Researcher: The target is the carboxypeptidase regulatory-like domain protein from Bacteriovorax sp. DB6_IX.

Target sequence: MFIALFTTSLLAAPIKGKLYAETKCLKEDTGQLFIAAKSKLIYQIELPPRGSFQVDLPAGEYRVSYIMKNGCSANQTITHKNKAQSMGLKVRK

Starting minibinder sequence: NEIEIEIDKPLDPKEIEELEKFIRALIRNLLILLGDVKEDEEIEMKVESEKNKNGKVKFKAKFDPMDFGDGNISLEEFASLVKKYVKKAIKQ

The predicted pose of the binder on its target:
């Protein structure tokens, strides 16, 4: 029992994300999605403004940012536990 | 703080205006991602452009001094990221 409390798995689990963009943001084809932890960039993914992504990450605190050339953007902090998780990003000006 | 970005190709006035807006938004987004800037915080920033003698456009972004988290990224490293993604956006 106590050993199980101190020996949690550090295996990565998926985060599935969806971008929900305002119509004005659809004038550009793609933007850049960034995922960071403690000021360290971990992922950079080019996505359309209503696209989807999936990344595997261990449990932790992450910052997710999306930015388009036209200035449309989204930012979100997420607490990820060691299990599958979904998130949404509202992309706006 | 000041970041200087030189573009190797000519840009028309509309492209220049769009890139100035993008540089501002990219810097703001990366400051939120990697630095001490909160999502709803206003950032005082000036993005200017000028043409060099060869017709190439140079952008200068000036923004307030700030900490980059617990010192995990330097201004030079931050500037390198900004330059990288500005140039990537231009190739599209």
């Amino acid at each position: 029992m106590f050993i199980a409390l101190f020996t949690t798995s550090l295996l990565a689990a998926p985060i599935k994300g969806k971008l929900y963009a305002e119509t004005k943001c659809l004038k550009e084809d793609t933007g850049q999605l960034f995922i960071a932890a403690k000021s360290k960039l971990i992922y950079q993914i080019e996505l359309p403004p209503r696209g989807s992504f999936q990344v595997d990450l261990p449990a932790g605190e992450y910052r997710v940012s999306y930015i388009m050339k036209n200035g449309c953007s989204a930012n979100q902090t997420i607490t990820h536990k060691n299990k599958a998780q979904s998130m949404g990003l509202k992309v706006r000006k | 703080n000041e970041i200087e970005i030189e573009i190797d190709k000519p840009l028309d006035p509309k492209e220049i205006e769009e890139l100035e807006k993008f540089i501002r938004a990219l810097i703001r987004n990366l400051l939120i991602l990697l630095g001490d800037v909160k999502e709803d915080e206003e950032i005082e920033m000036k993005v200017e452009s000028e043409k060099n003698k060869n017709g190439k456009v140079k952008f200068k972004a000036k923004f307030d001094p700030m900490d980059f988290g617990d010192g995990n990224i330097s201004l030079e490293e931050f500037a390198s990221l900004v330059k990288k993604y500005v140039k990537k956006a231009i190739k599209q």

Modeller: Every structure and every effect on binding discussed here is a computed prediction, not a measurement.

Researcher: What does I73->V, in a binder loop, do?

Modeller: It is predicted to leave binding about the same. The isoleucine has no consistent contact with the target, while the valine rests against target S39. Elsewhere, binder Q92 loses its hydrogen bond to target E46. The parent sequence, meaning the best design so far, stays unchanged.

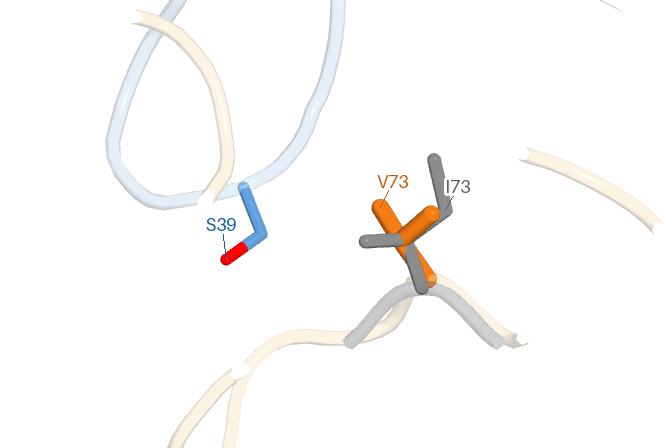
I73->V beside target S39, with the old side chain in gray, the new one in orange and the target in blue. Throughout, dashed lines are the polar contacts of just the one model drawn; only those that persist from model to model count as bonds in the text.

Researcher: And N29->I, in the binder's first helix?

Modeller: This is predicted to strengthen binding, and the mutant becomes the parent sequence. The asparagine hydrogen-bonds to target S65 and touches I67. Isoleucine gives up that bond but lies against target S65, I67 and N75, and binder L26 also gains contact with I67. This patch of strands seems to prefer a nonpolar partner, perhaps because a buried amide pays a price for shedding water.

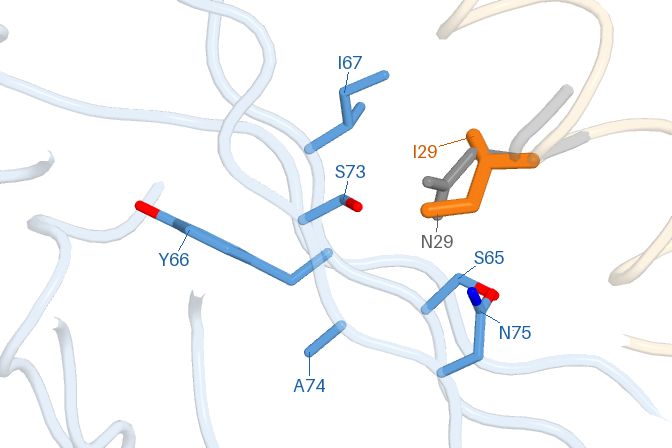
N29->I with target S65, I67 and N75.

Researcher: What about L26->I/I32->P/Y85->W, spanning both helices?

Modeller: That is computed to be highly unfavorable and is dropped. In the parent sequence, L26 touches target I67, the I32 backbone hydrogen-bonds to target R63, and Y85 covers target Q32, F34 and Q44. The mutant cannot be placed reliably, so its contacts are unknown. Proline may distort the helix near target R63, but no mutation is isolated here.

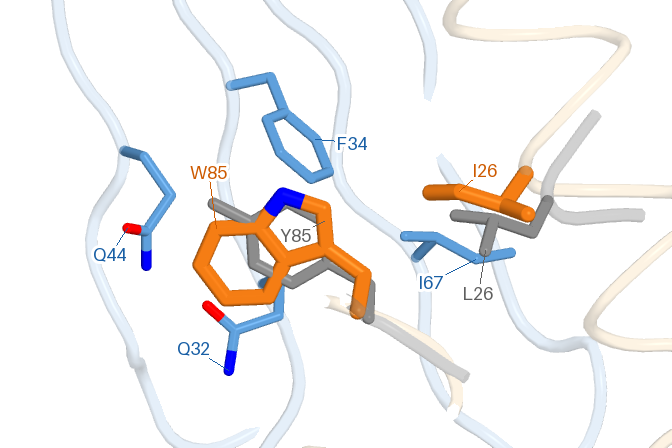
Y85->W and L26->I with target Q32, F34, Q44 and I67.

Researcher: How does F68->M/Y85->F/A89->E fare?

Modeller: It is expected to reduce affinity, so it is not kept. Binder loop position 68 loses a backbone hydrogen bond to target S39. In the second helix, F85 still meets target F34 and Q44 but no longer Q32, while E89 touches target K69 without alanine's backbone hydrogen bond. Binder F22 and L26 also leave target I67, so several losses may add up.

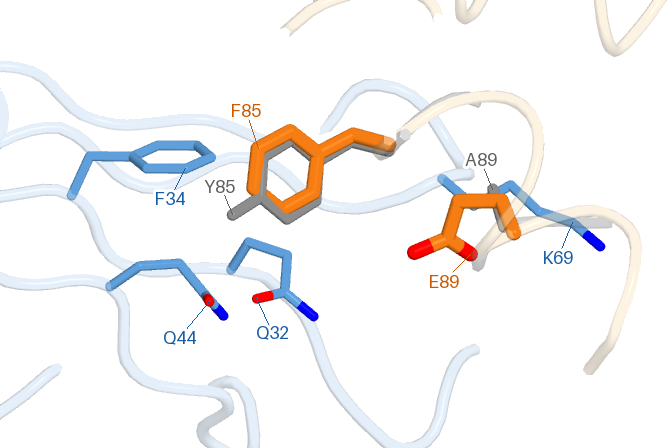
Y85->F and A89->E with target Q32, F34, Q44 and K69.

Researcher: What happens with L19->I/G71->S?

Modeller: The pair is computed to be favorable and joins the parent sequence. Position 19, in the first helix, has no lasting target contact with either side chain, and the new loop serine only grazes target S39. Those contacts hardly explain the gain. It may be indirect, since binder L33 regains contact with target V64 and binder K88 forms a salt bridge with target E46.

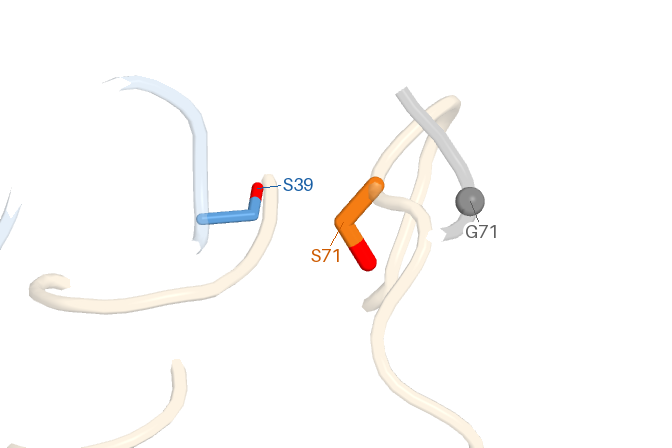
G71->S beside target S39.

Researcher: And A25->V/L33->W/Q92->Y?

Modeller: Binding is predicted to weaken greatly, and the parent sequence stands. Beforehand, A25 brushes target I67, Q92 has no stable contact, and L33 sits among target F34, A36, R63, V64 and S65. The mutant has no dependable bound arrangement. Tryptophan is plausibly too bulky for the leucine's site, though the other mutations may contribute.

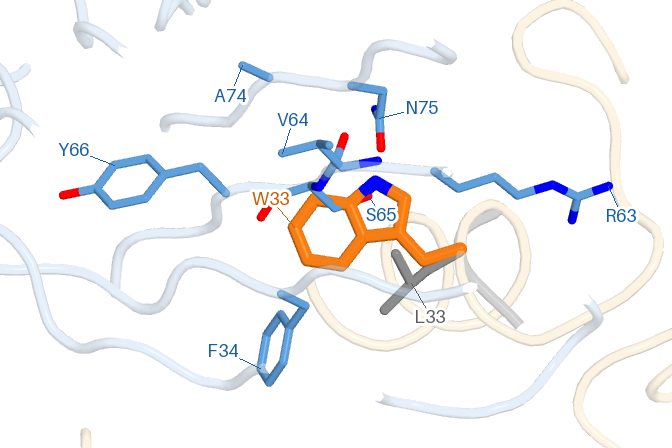
L33->W laid onto the parent sequence's pose, with target F34, R63, V64 and S65.

Researcher: What does F22->Y do in the first helix?

Modeller: It is expected to reduce affinity sharply and is discarded. Phenylalanine lies against target M68 and K69, and tyrosine keeps both and adds I67. However, the binder shifts: its L34 loses a backbone hydrogen bond to target S39, its I32 and L33 leave target N75 and V64 respectively, and its E18 approaches the like-charged target E28. Accommodating the hydroxyl may displace the whole helix.

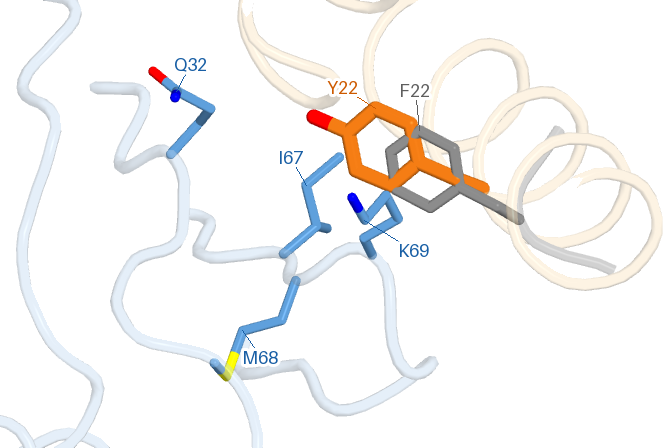
F22->Y with target Q32, I67, M68 and K69.

Researcher: And the combination F22->Y/L30->M?

Modeller: That is computed to be roughly neutral, so the parent sequence is retained. Y22 again touches target I67, M68 and K69, but now hydrogen-bonds to target Q32 as well. M30 meets target F34, as the leucine does. Compared with F22->Y alone, the methionine offsets the penalty, possibly because its flexibility lets the hydroxyl find a partner.

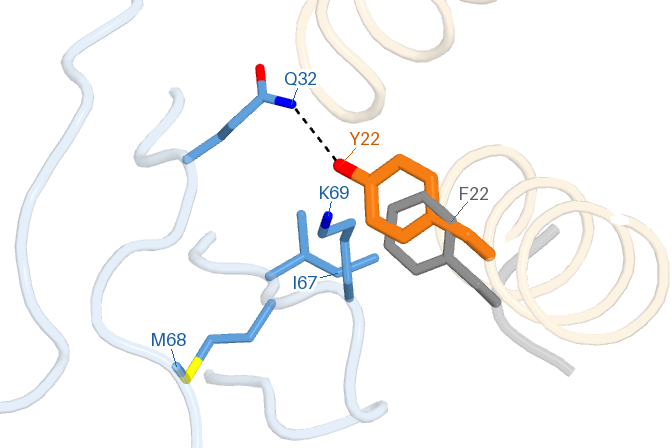
F22->Y in the double mutant, with target Q32, I67, M68 and K69.

Researcher: What comes of L30->M/L34->F/A89->E?

Modeller: It is predicted to weaken binding substantially and is set aside. M30 keeps the contact with target F34. Binder L34 touches target S39 and L41 and makes a backbone hydrogen bond to S39, whereas phenylalanine retains only L41. E89 trades target K69 for a hydrogen bond to target Q32, and the salt bridge to target E46 disappears. The lost backbone bonds are plausible causes, but the mutations cannot be separated.

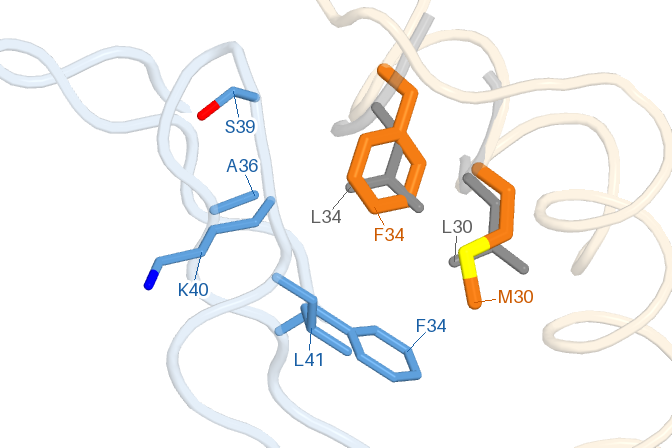
L34->F and L30->M with target F34, S39 and L41.

Researcher: How about F22->E/Y85->H?

Modeller: This mutant is computed to be very unfavorable and is not adopted. It replaces the rings facing target M68 and K69, and target Q32, F34 and Q44, with more polar side chains. No trustworthy placement emerges. Loss of nonpolar surface on both helices is a reasonable guess at the cause.

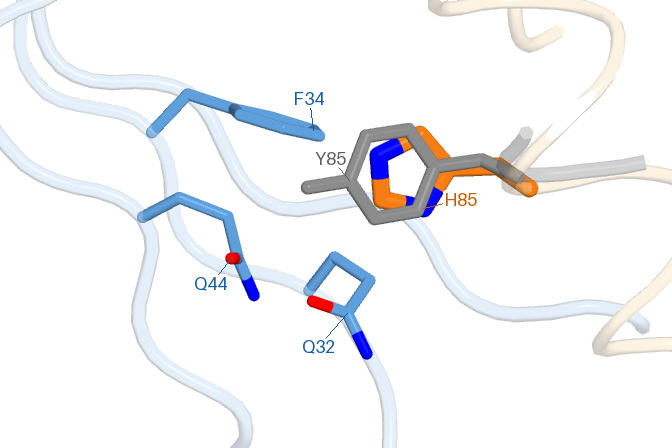
Y85->H laid onto the parent sequence's pose, with target Q32, F34 and Q44.

Researcher: And L30->G/L33->E/I90->V?

Modeller: Expected affinity is greatly reduced, leaving the parent sequence in place. Both leucines normally touch target F34, while I90 has no regular target contact. The mutant's position on the target is uncertain. Glycine removes a side chain and tends to loosen helices, and glutamate brings charge to a largely nonpolar site, so either could be responsible.

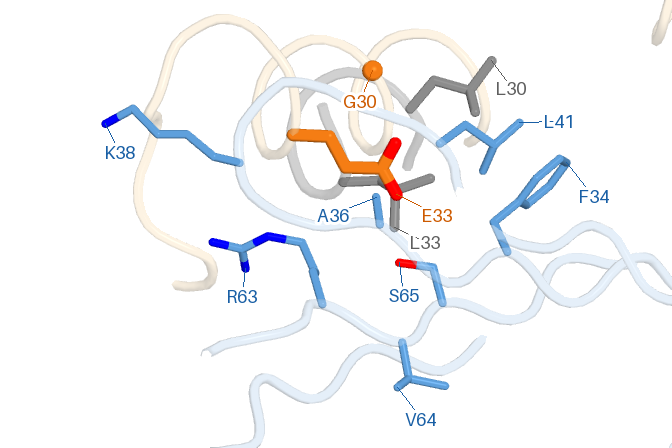
L33->E and L30->G with target F34, A36, R63, V64 and S65.

Researcher: What is the result of L33->I/S71->L?

Modeller: It is predicted to weaken binding markedly and is not carried forward. I33 keeps target F34, A36 and R63 but misses V64 and S65, and L71 loses the serine's faint contact with target S39. Binder L34 also lets go of target S39, and binder I32 of target N75. Isoleucine branches closer to the backbone and may fit less well than leucine, although the loop mutation could share the blame.

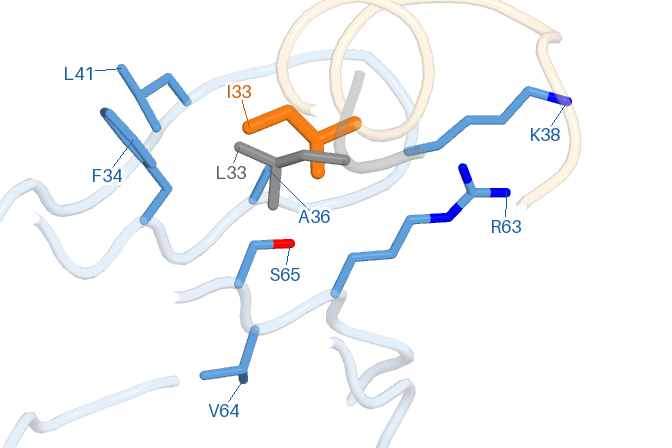
L33->I with target F34, A36, R63, V64 and S65.

Researcher: What about I29->V/Y85->L/K88->Y?

Modeller: Together they are expected to enhance affinity, and this becomes the parent sequence. V29 keeps target I67 while giving up S65 and N75. L85 keeps target F34 but gives up Q32 and Q44, including a hydrogen bond to the latter. Y88 replaces the salt bridge to target E46 with a hydrogen bond and lies against that glutamate. Smaller side chains at 29 and 85 may let the helices settle better, though this mutant alone cannot assign credit.

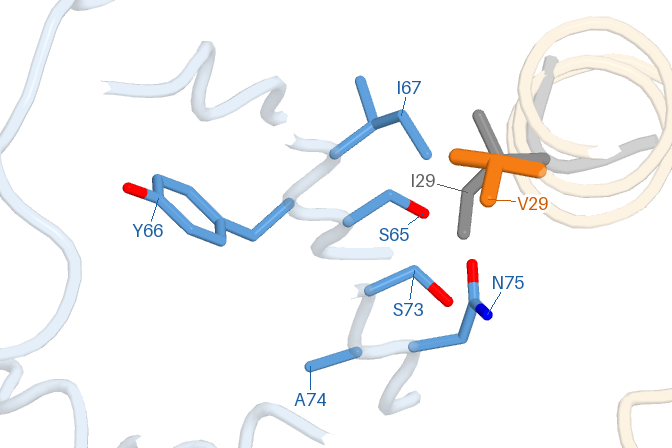
I29->V with target S65, I67 and N75.

Researcher: How does L30->F/F63->Y/L85->W compare?

Modeller: Predicted binding is essentially unchanged, and the mutations are not kept. F30 rests against target F34, which the leucine only skims, and W85 extends from target F34 to Q32 and Q44. Binder position 63, in a strand, has no steady contact either way. The added aromatic contact brings no apparent net benefit.

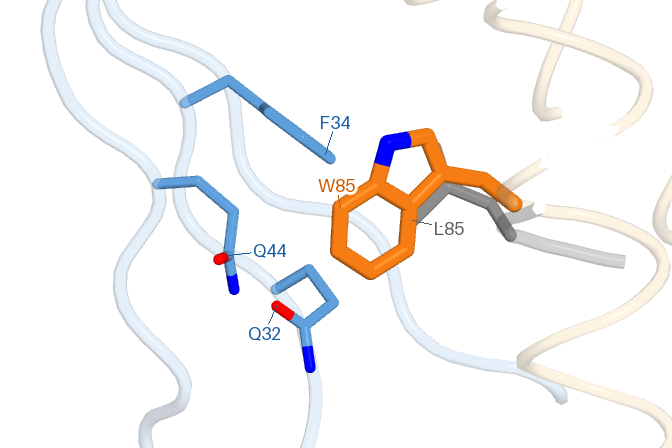
L85->W with target Q32, F34 and Q44.

Researcher: And D12->S/I32->M/L85->W?

Modeller: That set is computed to be unfavorable, so the parent sequence remains. Binder loop position 12 stays out of steady contact, and M32 preserves both the backbone hydrogen bond to target R63 and the contact with target N75. W85 again adds target Q32 and Q44, but binder A89 loses its backbone bond to target K69, and binder E39 leaves target N75. The large ring might nudge the second helix, though its role is not isolated.

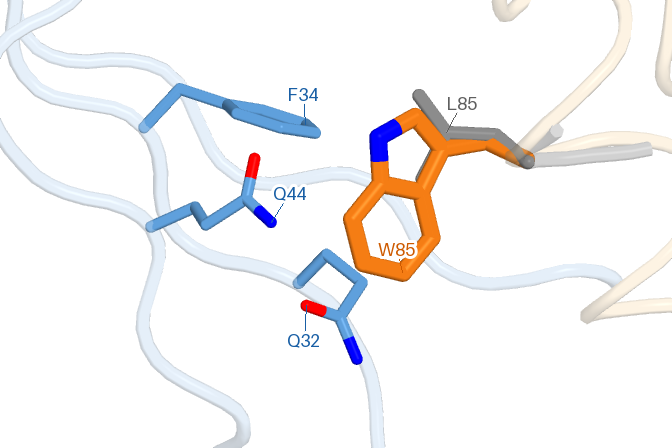
L85->W beside target Q32, F34 and Q44.

Researcher: What does V29->I do by itself?

Modeller: It is predicted to weaken binding, so valine stays. Isoleucine adds target S65 and N75 to the I67 contact, yet touching more does not help. This suggests that valine contributes to the earlier triple mutant's gain, and that the site favors a compact nonpolar side chain in this background.

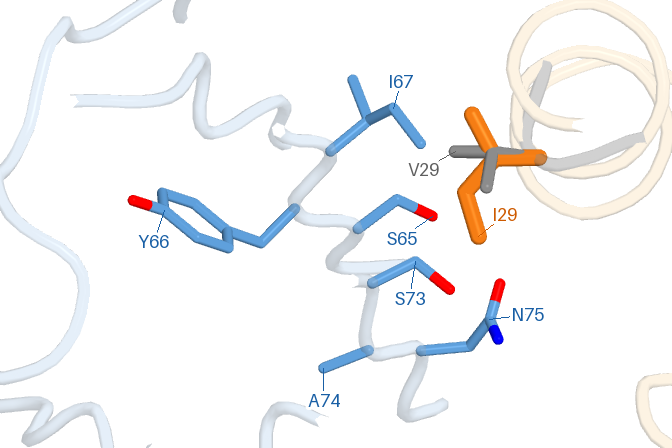
V29->I with target S65, I67 and N75.

Researcher: And V29->I/I73->V/L85->W?

Modeller: This is expected to reduce affinity severely and is rejected. I29 adds target S65 and N75, W85 adds target Q32 and Q44, and binder position 73 just brushes target S39 with either residue. The drop exceeds that of V29->I alone. No lost contact explains it, but extra bulk on both helices might hinder a close fit.

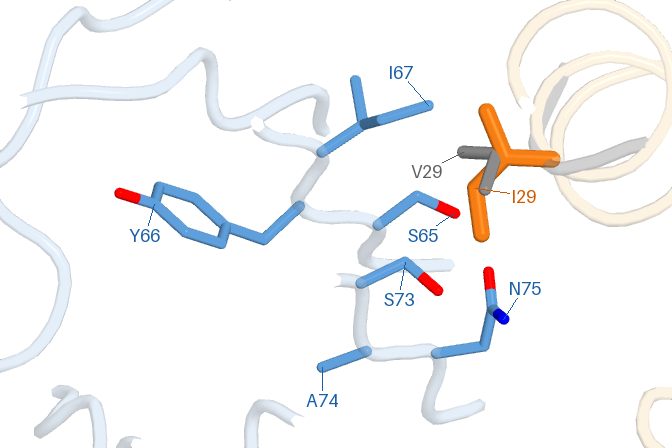
V29->I in the triple mutant, with target S65, I67 and N75.

Researcher: What happens with Y88->K?

Modeller: It is computed to be about neutral, and tyrosine stays. Lysine exchanges the tyrosine's hydrogen bond and close contact with target E46 for a salt bridge, while binder S71 gains a hydrogen bond to target S39. Either partner seems to suit the glutamate, so K88->Y is unlikely to drive the earlier gain.

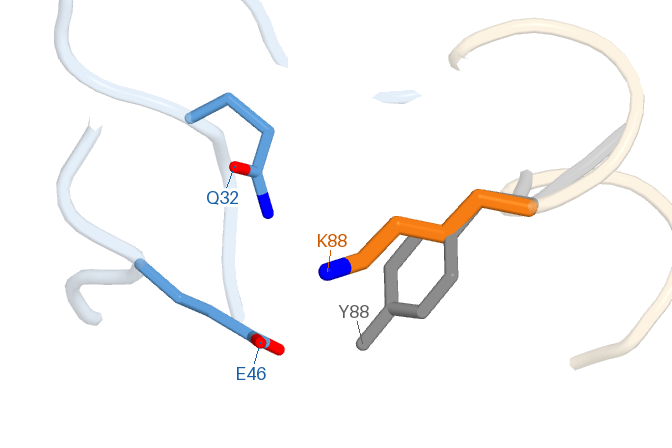
Y88->K with target Q32 and E46.

Researcher: How does V29->I/L85->W fare?

Modeller: Binding is predicted to weaken greatly, and the mutant is not kept. I29 reaches beyond target I67 to S65 and S73, while W85 reaches beyond target F34 to Q32 and Q44, even hydrogen-bonding to Q44. Comparison with V29->I alone indicates that tryptophan deepens the penalty without any need for I73->V. Since W85 is tolerated in one mutant carrying V29, its cost appears to depend on the surrounding residues.

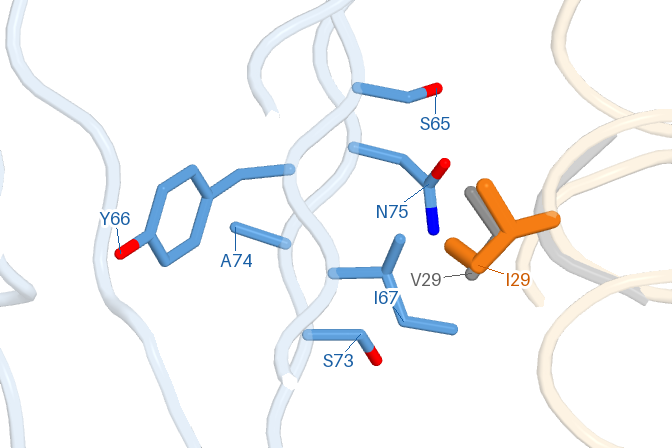
V29->I with target S65, I67 and S73.

Researcher: Which design is best overall?

Modeller: The one carrying L19->I/N29->V/G71->S/Y85->L/K88->Y. It is predicted to bind far more strongly than the starting design, and its interface is modelled with confidence.

Final sequence: NEIEIEIDKPLDPKEIEEIEKFIRALIRVLLILLGDVKEDEEIEMKVESEKNKNGKVKFKAKFDPMDFGDSNISLEEFASLVKKLVKYAIKQ

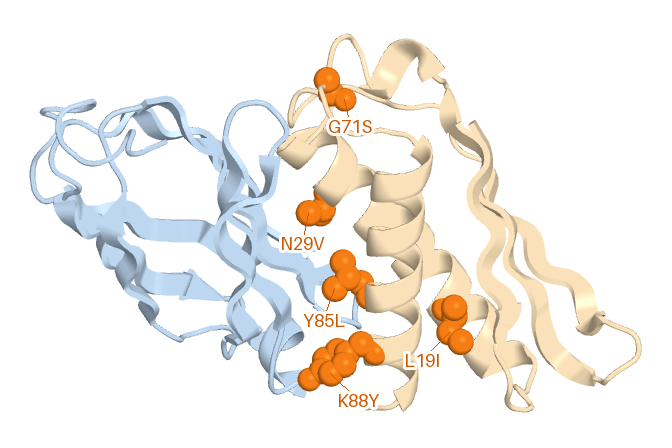
The final complex, with the target in pale blue, the binder in pale orange and side chains that differ from the start as orange spheres.

Researcher: So what does this target want from a binder?

Modeller: The predictions favor a nonpolar helical face laid across the target's strands. Binder L33 sits among target F34, A36, R63, V64 and S65, binder L26 and V29 cover target I67, and binder F22 meets target M68 and K69. At binder position 29, isoleucine is preferred to asparagine, and valine to isoleucine in the final background. On the second helix, leucine at 85 suffices against target F34, and either tyrosine or lysine at 88 can partner target E46.

Backbone hydrogen bonds surround these contacts, linking binder I32 and G35 to target R63, binder L34 and N72 to target S39, and binder A89 to target K69.

The predictions disfavor enlarging binder positions 29 and 85 together, and tyrosine at 22 without methionine at 30. Every mutant that replaces binder L33 or L34, or introduces proline at 32 or glutamate at 22 or 89, also fares poorly, although those mutations always come with others. Overall, the predictions favor side chains that fit compactly and preserve the backbone bonds over ones that simply touch more of the target.